User: The target is a DUF4367 domain-containing protein from Tumebacillus.

Target sequence: MKRVIGYLLGMMLIFFANSTYAAEINQGYTTVEQAVKQFEEKHGQGIKAPTFLPLQYSQQKGRVYDSDAKLELEYTHQSETLIVFVSPNKEPLRTSEFHETVLLKDGTKAYYRVSTPGFHQLDFTKGNLNYKIWASSKSKYVTSSKELVRVANSII

Starting minibinder: SEEREKLRKEQAEFLKKVMEEVPEKGFPGSVEHKGFKLELKGLKTEEEVLTAALKYADLIDDAEDAQ

In silico complex, binder last:
Amino acid sequence: MKRVIGYLLGMMLIFFANSTYAAEINQGYTTVEQAVKQFEEKHGQGIKAPTFLPLQYSQQKGRVYDSDAKLELEYTHQSETLIVFVSPNKEPLRTSEFHETVLLKDGTKAYYRVSTPGFHQLDFTKGNLNYKIWASSKSKYVTSSKELVRVANSII
Amino acid sequence: SEEREKLRKEQAEFLKKVMEEVPEKGFPGSVEHKGFKLELKGLKTEEEVLTAALKYADLIDDAEDAQ
């Protein structure tokens, strides 16, 4: 009885999340500056968009997700994509999935991995915010943790 | 947990389905598999589709972690 009820409740929450994000994933974009402002207004603290990027992206956009107030900044040039996510720190980072631990300029510990198919990914927590930086796994310009560390250093 | 592991498995199946269908059938507007659905209309490349699919999976994972 209890296990069956737990599975049913878990399945219902997963279906709700799936429906919510299916509706959001490709909509609601504005400028980077407006997205940063929206995030700051919603959370009561400011963040910086990166001032270092590994190449000159031709397109940039940002958004704040309605369902969870996560910030997304997306930079695109042809097939090259870099994404910065910022969210309230609700859970610890999942460090068991990372290939490398590195230090940012202020001593913050960051965690790096590469997924295939997927992204080069650098994750860190600073203050009450979690940051994720994704770059296309096929990128010619992001080939190691070093490039993402430079992006992260330009945010903190 | 068993629920988290099942979700991971279902998301991996969905990603595989998205990437298989897109290369063979072009960009079909959407892909749906076992309760996951991702709208792909307006996306022009495999990289855009992969990015959308991985963002979708990550957002679902974050929602699960917040519970």

All structures and binding outcomes here are computational predictions, and none comes from an experiment.

What happens if the binder takes F36Y, Y56N, D61E and D65E together?

Expert: The modelled interface deteriorates sharply. In the starting design, binder F36 and Y56 both rest against target N18, and Y56 also covers target Y21 and A22. Binder D65 pairs with target R94, which D61 only grazes. The variant has no reliable placement. Losing the Y56 ring is a plausible cause, though this step cannot separate the substitutions.

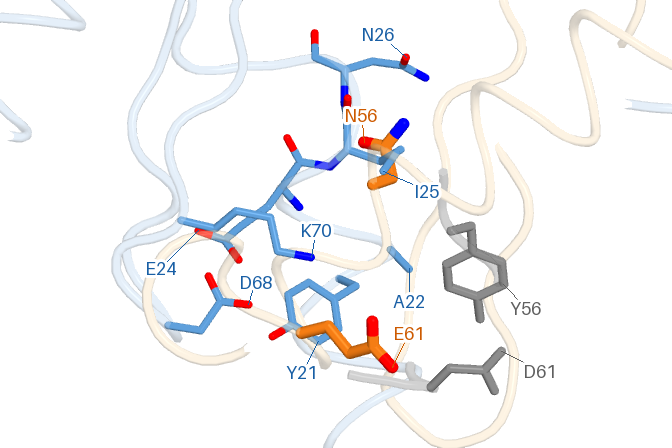
Y56N and D61E, overlaid on the earlier pose near target Y21, A22 and K70, with old side chains gray, new ones orange and target residues blue. Each close-up shows one of several predicted models, with close polar atoms joined by dashes; only those that persist from model to model count as bonds in the text.

User: What about I60V, in the binder's second helix?

Expert: It is computed to be unfavorable. Binder I60 lies against target N18, and valine, one carbon shorter, may not fill that space. The variant's binding mode is uncertain.

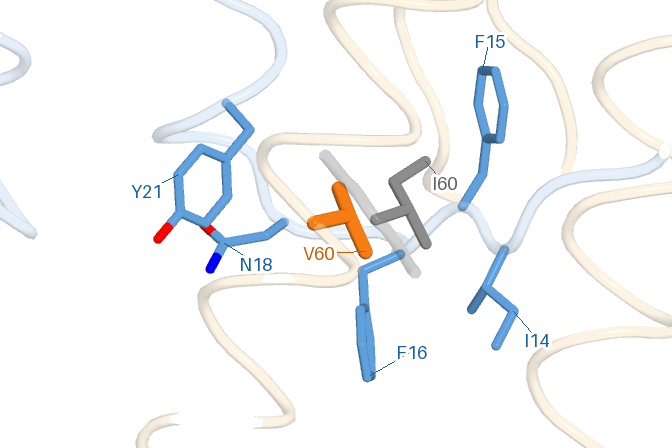
I60V near target I14, N18 and Y21.

User: And Y56H alone?

Expert: This is predicted to weaken binding greatly, leaving no dependable pose. Histidine, like asparagine earlier, is smaller and more polar than tyrosine. The helical target patch of N18, Y21 and A22 seems to need the broader ring.

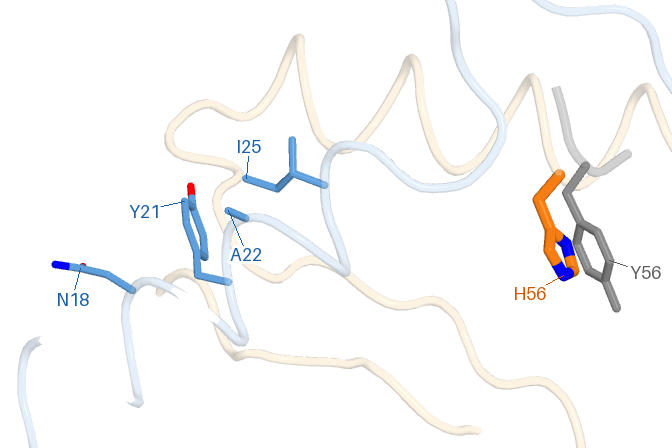
Y56H beside target N18, Y21 and A22.

User: How does the combination of T51V, L54Y, L59W and Q67S fare?

Expert: The modelled interface improves, and this becomes the template, the design that further substitutions build on. The pose shifts. Binder position 51 moves from target F119 to T81 and W134. Binder Y54 keeps leucine's contacts with target F119 and W134, gives up G118, reaches F85 and hydrogen bonds to Q121.

Binder L59 lay against target Y21, I25, Y65 and K70. W59 instead sits along target A17, T20, Y21 and E24, hydrogen bonding to T20 and the A17 backbone. Binder position 67, in a loop, still just brushes target L13. Both new rings offer broad surfaces plus a polar group, which may explain the gain, but neither is tested alone.

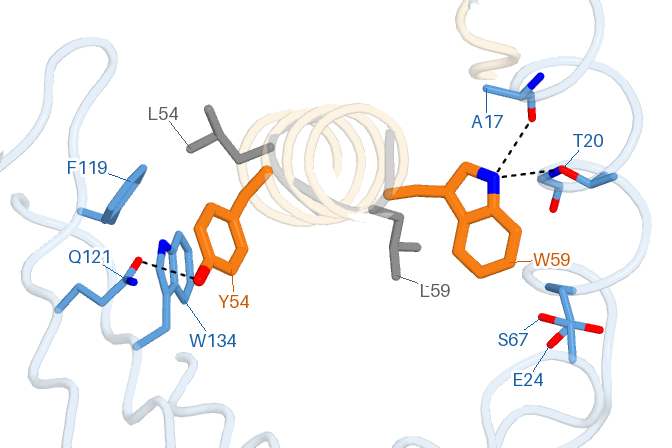
L59W and L54Y among target T20, Y21, F119 and W134.

User: What does M19I do in the binder's first helix?

Expert: It is computed to be highly unfavorable. Since the pose shifted, binder M19 has leaned on P117 in a target loop. Branched isoleucine may fit this template less well than flexible methionine, but there is no trustworthy pose to show why.

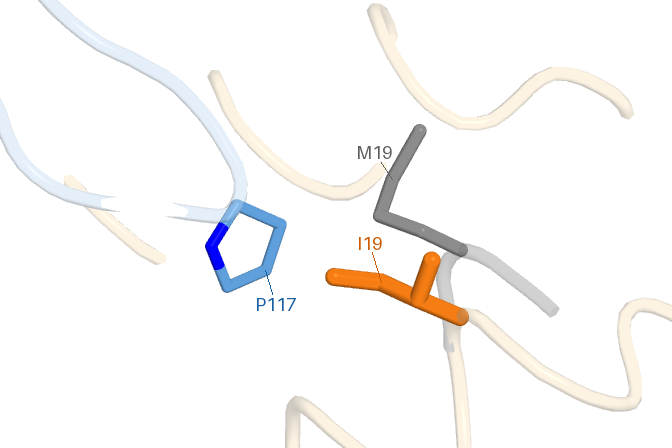
M19I next to target P117.

User: And K37F with A63K?

Expert: The modelled interface deteriorates badly, with no settled arrangement. Binder K37, on a strand, only skims target N18, while A63 sits at the edge of target L13 and A17. A long lysine might crowd that target helix, though such light contacts explain little.

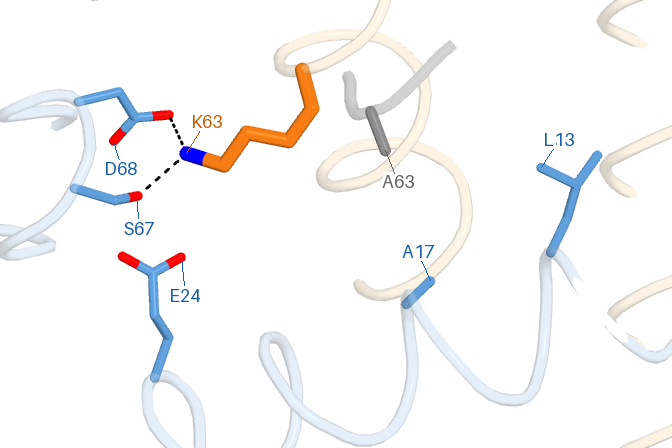
A63K near target L13, A17 and D68.

User: What if binder E64 becomes proline?

Expert: E64P is predicted to weaken binding substantially. The glutamate rests on target L13, whereas proline makes no lasting contact. Binder R4 gains a salt bridge to target E91, but binder L7, E47 and Y56 lose contacts with target I14, T81 and N18, respectively. Proline lacks a backbone NH and may also disturb the end of the binder's helix.

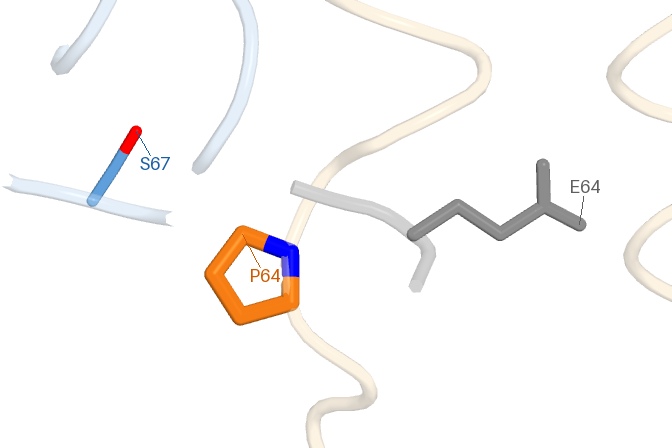
E64P near target S67, with the old binder overlaid on the new pose.

User: How about E2K, E3D, L7P and V51F?

Expert: The set is computed to be very unfavorable, and the binder's position becomes unclear. Binder E2 and E3 have little or no contact, but L7 meets target I14, and V51 fits against target T81 and W134. Proline could break the first helix, and phenylalanine could overfill the valine's site.

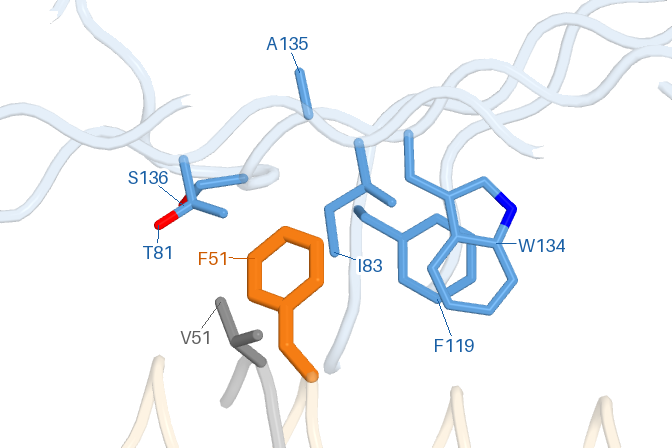
V51F among target T81, F119 and W134.

User: What comes of L7E with Y54L?

Expert: The modelled interface deteriorates severely, and no clear pose emerges. L7E puts a charge where leucine met the nonpolar target I14. Y54L removes the ring lying on target F85, F119 and W134, along with its hydrogen bond to Q121. Either could be responsible.

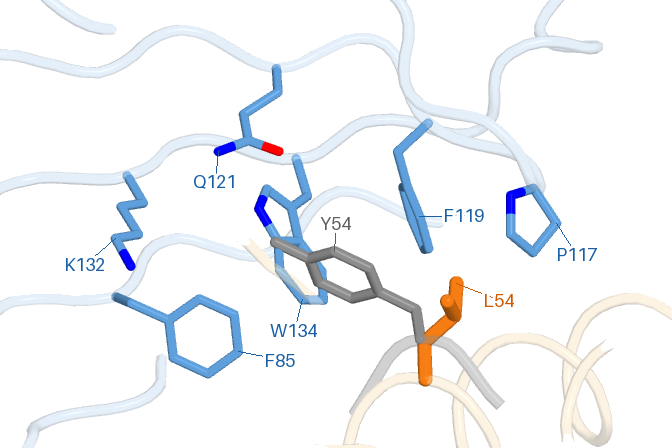
Y54L beside target F85, F119, Q121 and W134.

User: And methionine at two binder positions, V51M and W59M?

Expert: Binding is predicted to weaken markedly, without a credible pose. Methionine is longer than the valine nestled against target T81 and W134. It also cannot reproduce tryptophan's flat face or its hydrogen bonds to target A17 and T20, so hydrophobicity alone seems insufficient for this pair of sites.

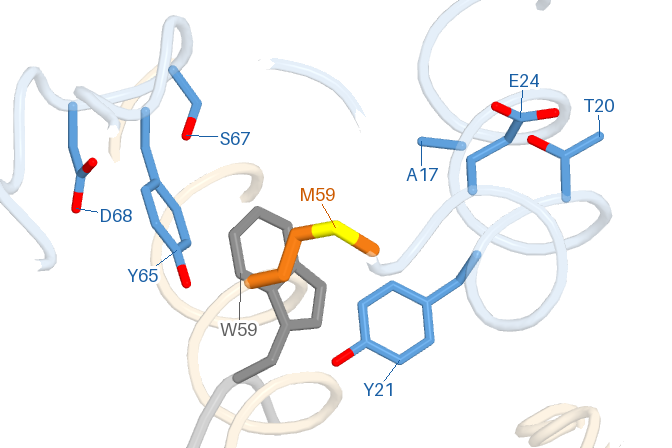
W59M along target A17, T20, Y21 and E24.

User: What about V51S with Y54L?

Expert: This pair is computed to be strongly unfavorable. Binder V51 and Y54 both touch target W134, and smaller side chains probably leave that aromatic area poorly covered. The variant's placement is too doubtful to tell.

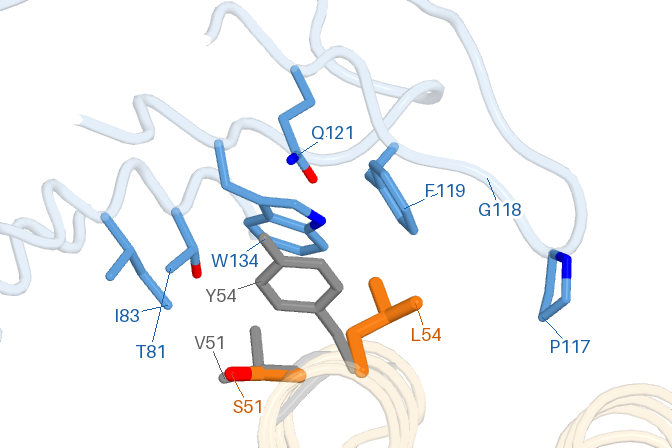
Y54L and V51S, overlaid on the earlier pose near target T81, F119 and W134.

User: Does K37E by itself change anything?

Expert: Yes, the modelled interface deteriorates a great deal, and the pose becomes unreliable. Binder K37 has only glancing contact with target N18, which does not explain so large an effect. Reversing the charge might affect the binder's own fold.

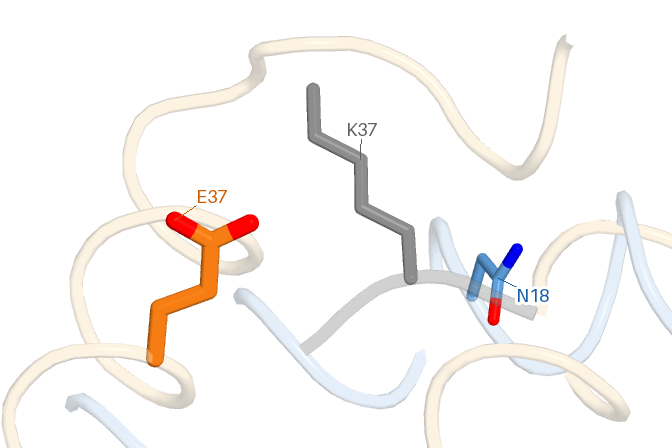
K37E, overlaid on the earlier pose near target N18.

User: What is the effect of P23I, in the binder's first helix?

Expert: It is predicted to strengthen binding, and the variant becomes the template. Neither residue keeps contact with the target, so the effect is presumably indirect, perhaps through the helix relaxing without proline. Binder V51 gains target F119, Y54 reaches target S115, and the A52 backbone hydrogen bonds to target Y21. Meanwhile, binder L7, M19 and E46 let go of target I14, P117 and K138, respectively.

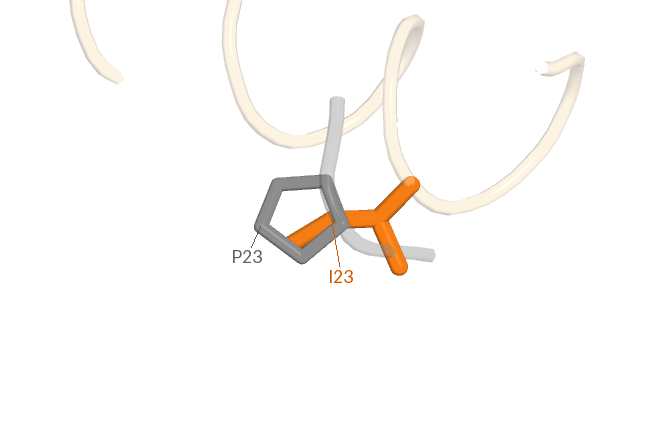
P23I, with no target residue close enough to be drawn.

User: How do L50S, W59F, A63P and D65W do together?

Expert: They are computed to be deeply unfavorable, with no convincing pose. Serine gives up much of the surface that binder L50 sets against target P117, G118 and F119. Phenylalanine cannot make W59's hydrogen bonds, proline at 63 may bend the helix, and D65W removes a salt bridge to target R94. Their shares of the loss are unknown.

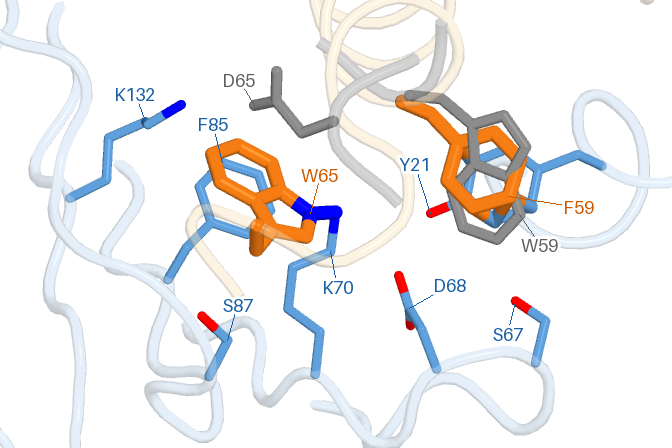
W59F and D65W near target Y21, K70 and K132.

User: And Q11K with M19I?

Expert: The modelled interface improves, so both carry into the template. Neither Q11 nor M19 of the binder was in steady contact. Now I19 rests on target P117, while K11 comes near target R94, a like-charge approach that would not be expected to help.

Binder L7 and E46 recover target I14 and K138, and binder E64 pairs with target R94 as D62 releases it. The hydrogen bond from binder A52 is lost. M19I alone was unfavorable earlier, so its effect may depend on I23, K11 or both.

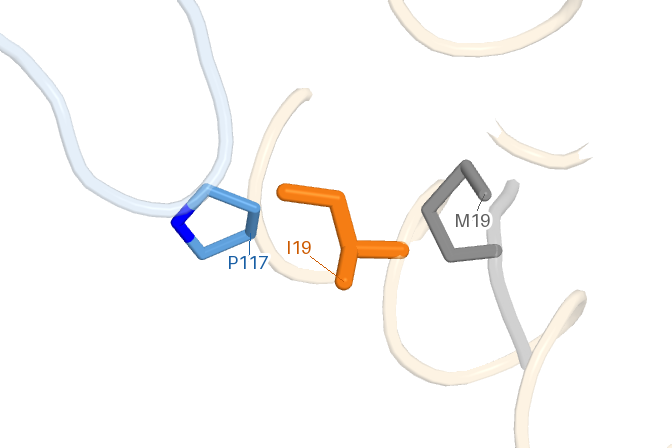
M19I beside target P117.

User: What happens with E47T, K55I, W59F and D61W?

Expert: These are predicted to weaken binding drastically, and the pose is unresolved. Binder E47 hydrogen bonds to target T81 and S136, K55 pairs with target E72 and E74, and D61 pairs with target R94. All those charges disappear, as do W59's hydrogen bonds. Shorter or nonpolar replacements probably leave the target's polar groups without partners.

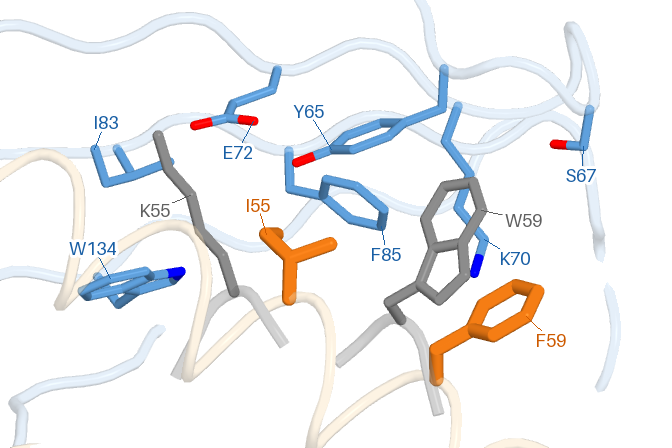
K55I and W59F near target Y65, E72 and F85.

User: What about Y54L with D62F?

Expert: The modelled interface deteriorates heavily, with no firm placement. Binder Y54 now spans target S115, G118, F119 and W134 and hydrogen bonds to the P117 backbone, which a leucine side chain cannot do. D62F relieves a like-charge approach to target D68 but sacrifices salt bridges to K70 and K132. Y54L never appears alone, so its own cost remains uncertain.

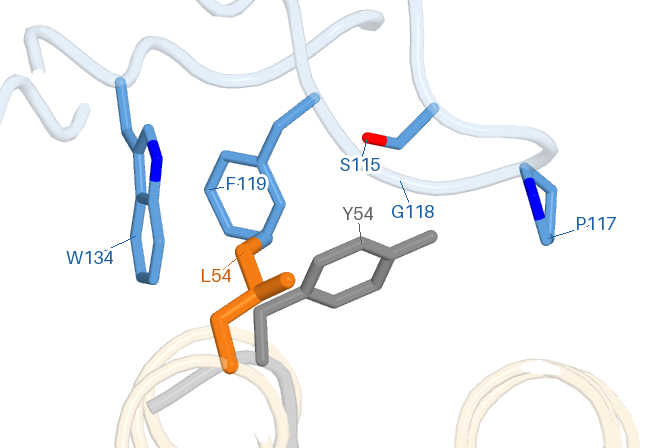
Y54L beside target P117, F119 and W134.

User: And E64N?

Expert: It is computed to be very unfavorable. Binder E64 touches target L13 and pairs with R94, while the shorter, neutral asparagine holds neither. Binder D61 also loses its backbone hydrogen bond to target R94. As with proline, losing glutamate's reach and charge may loosen this end of the helix.

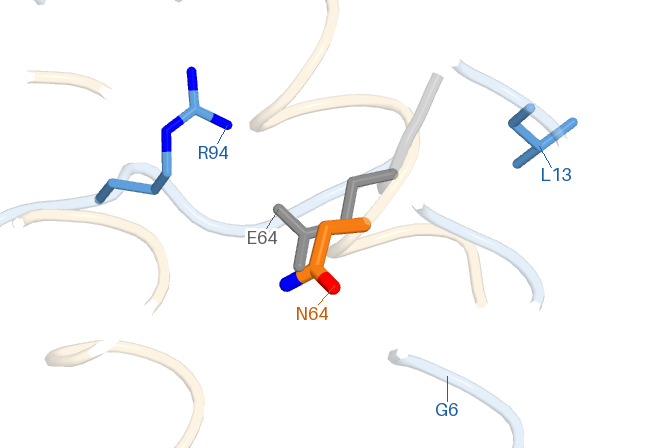
E64N near target L13 and R94.

User: Which design is best overall, and what does this target want from a binder?

Expert: The best carries Q11K, I19 in place of methionine, P23I, T51V, L54Y, L59W and Q67S. It is predicted to bind far better than the starting design, with a confidently modelled interface.

Final sequence: SEEREKLRKEKAEFLKKVIEEVIEKGFPGSVEHKGFKLELKGLKTEEEVLVAAYKYADWIDDAEDAS

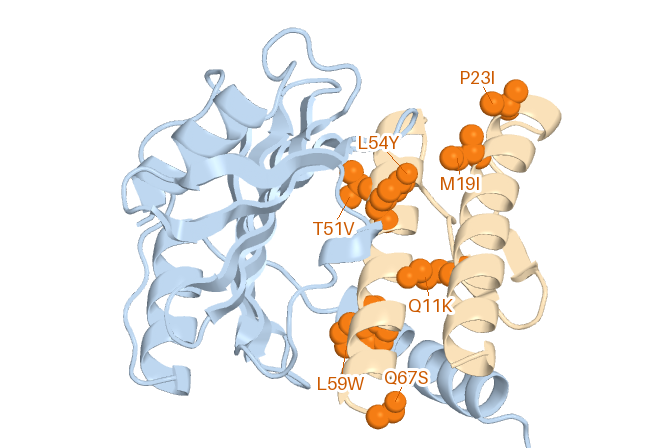
The final complex, with the target pale blue, the binder pale orange and side chains that differ from the start as orange spheres.

User: Which features matter in it?

Expert: The predictions favor an interface carried by the binder's second helix. Nonpolar L50, compact V51 and aromatic Y54 cover the target around P117, F119 and W134. Binder Y56 and W59 bring large, hydrogen-bonding rings to the target helix from A17 to E24, and isoleucine is preferred to valine at binder position 60.

Around that core, they favor complementary polar groups: binder E47 for target T81 and S136, K55 for target E72 and E74, acidic D58 and D62 for target K70 and K132, and acidic D61, E64 and D65 for target R94. Away from the contacts, isoleucine is preferred to proline at binder position 23.

They argue against shrinking the aromatic residues, removing paired charges, adding proline to the helices or reversing the charge of binder K37. The evidence is clearest at binder positions 23, 37, 56, 60 and 64, which were changed singly; most other preferences are inferred from contacts and combined substitutions.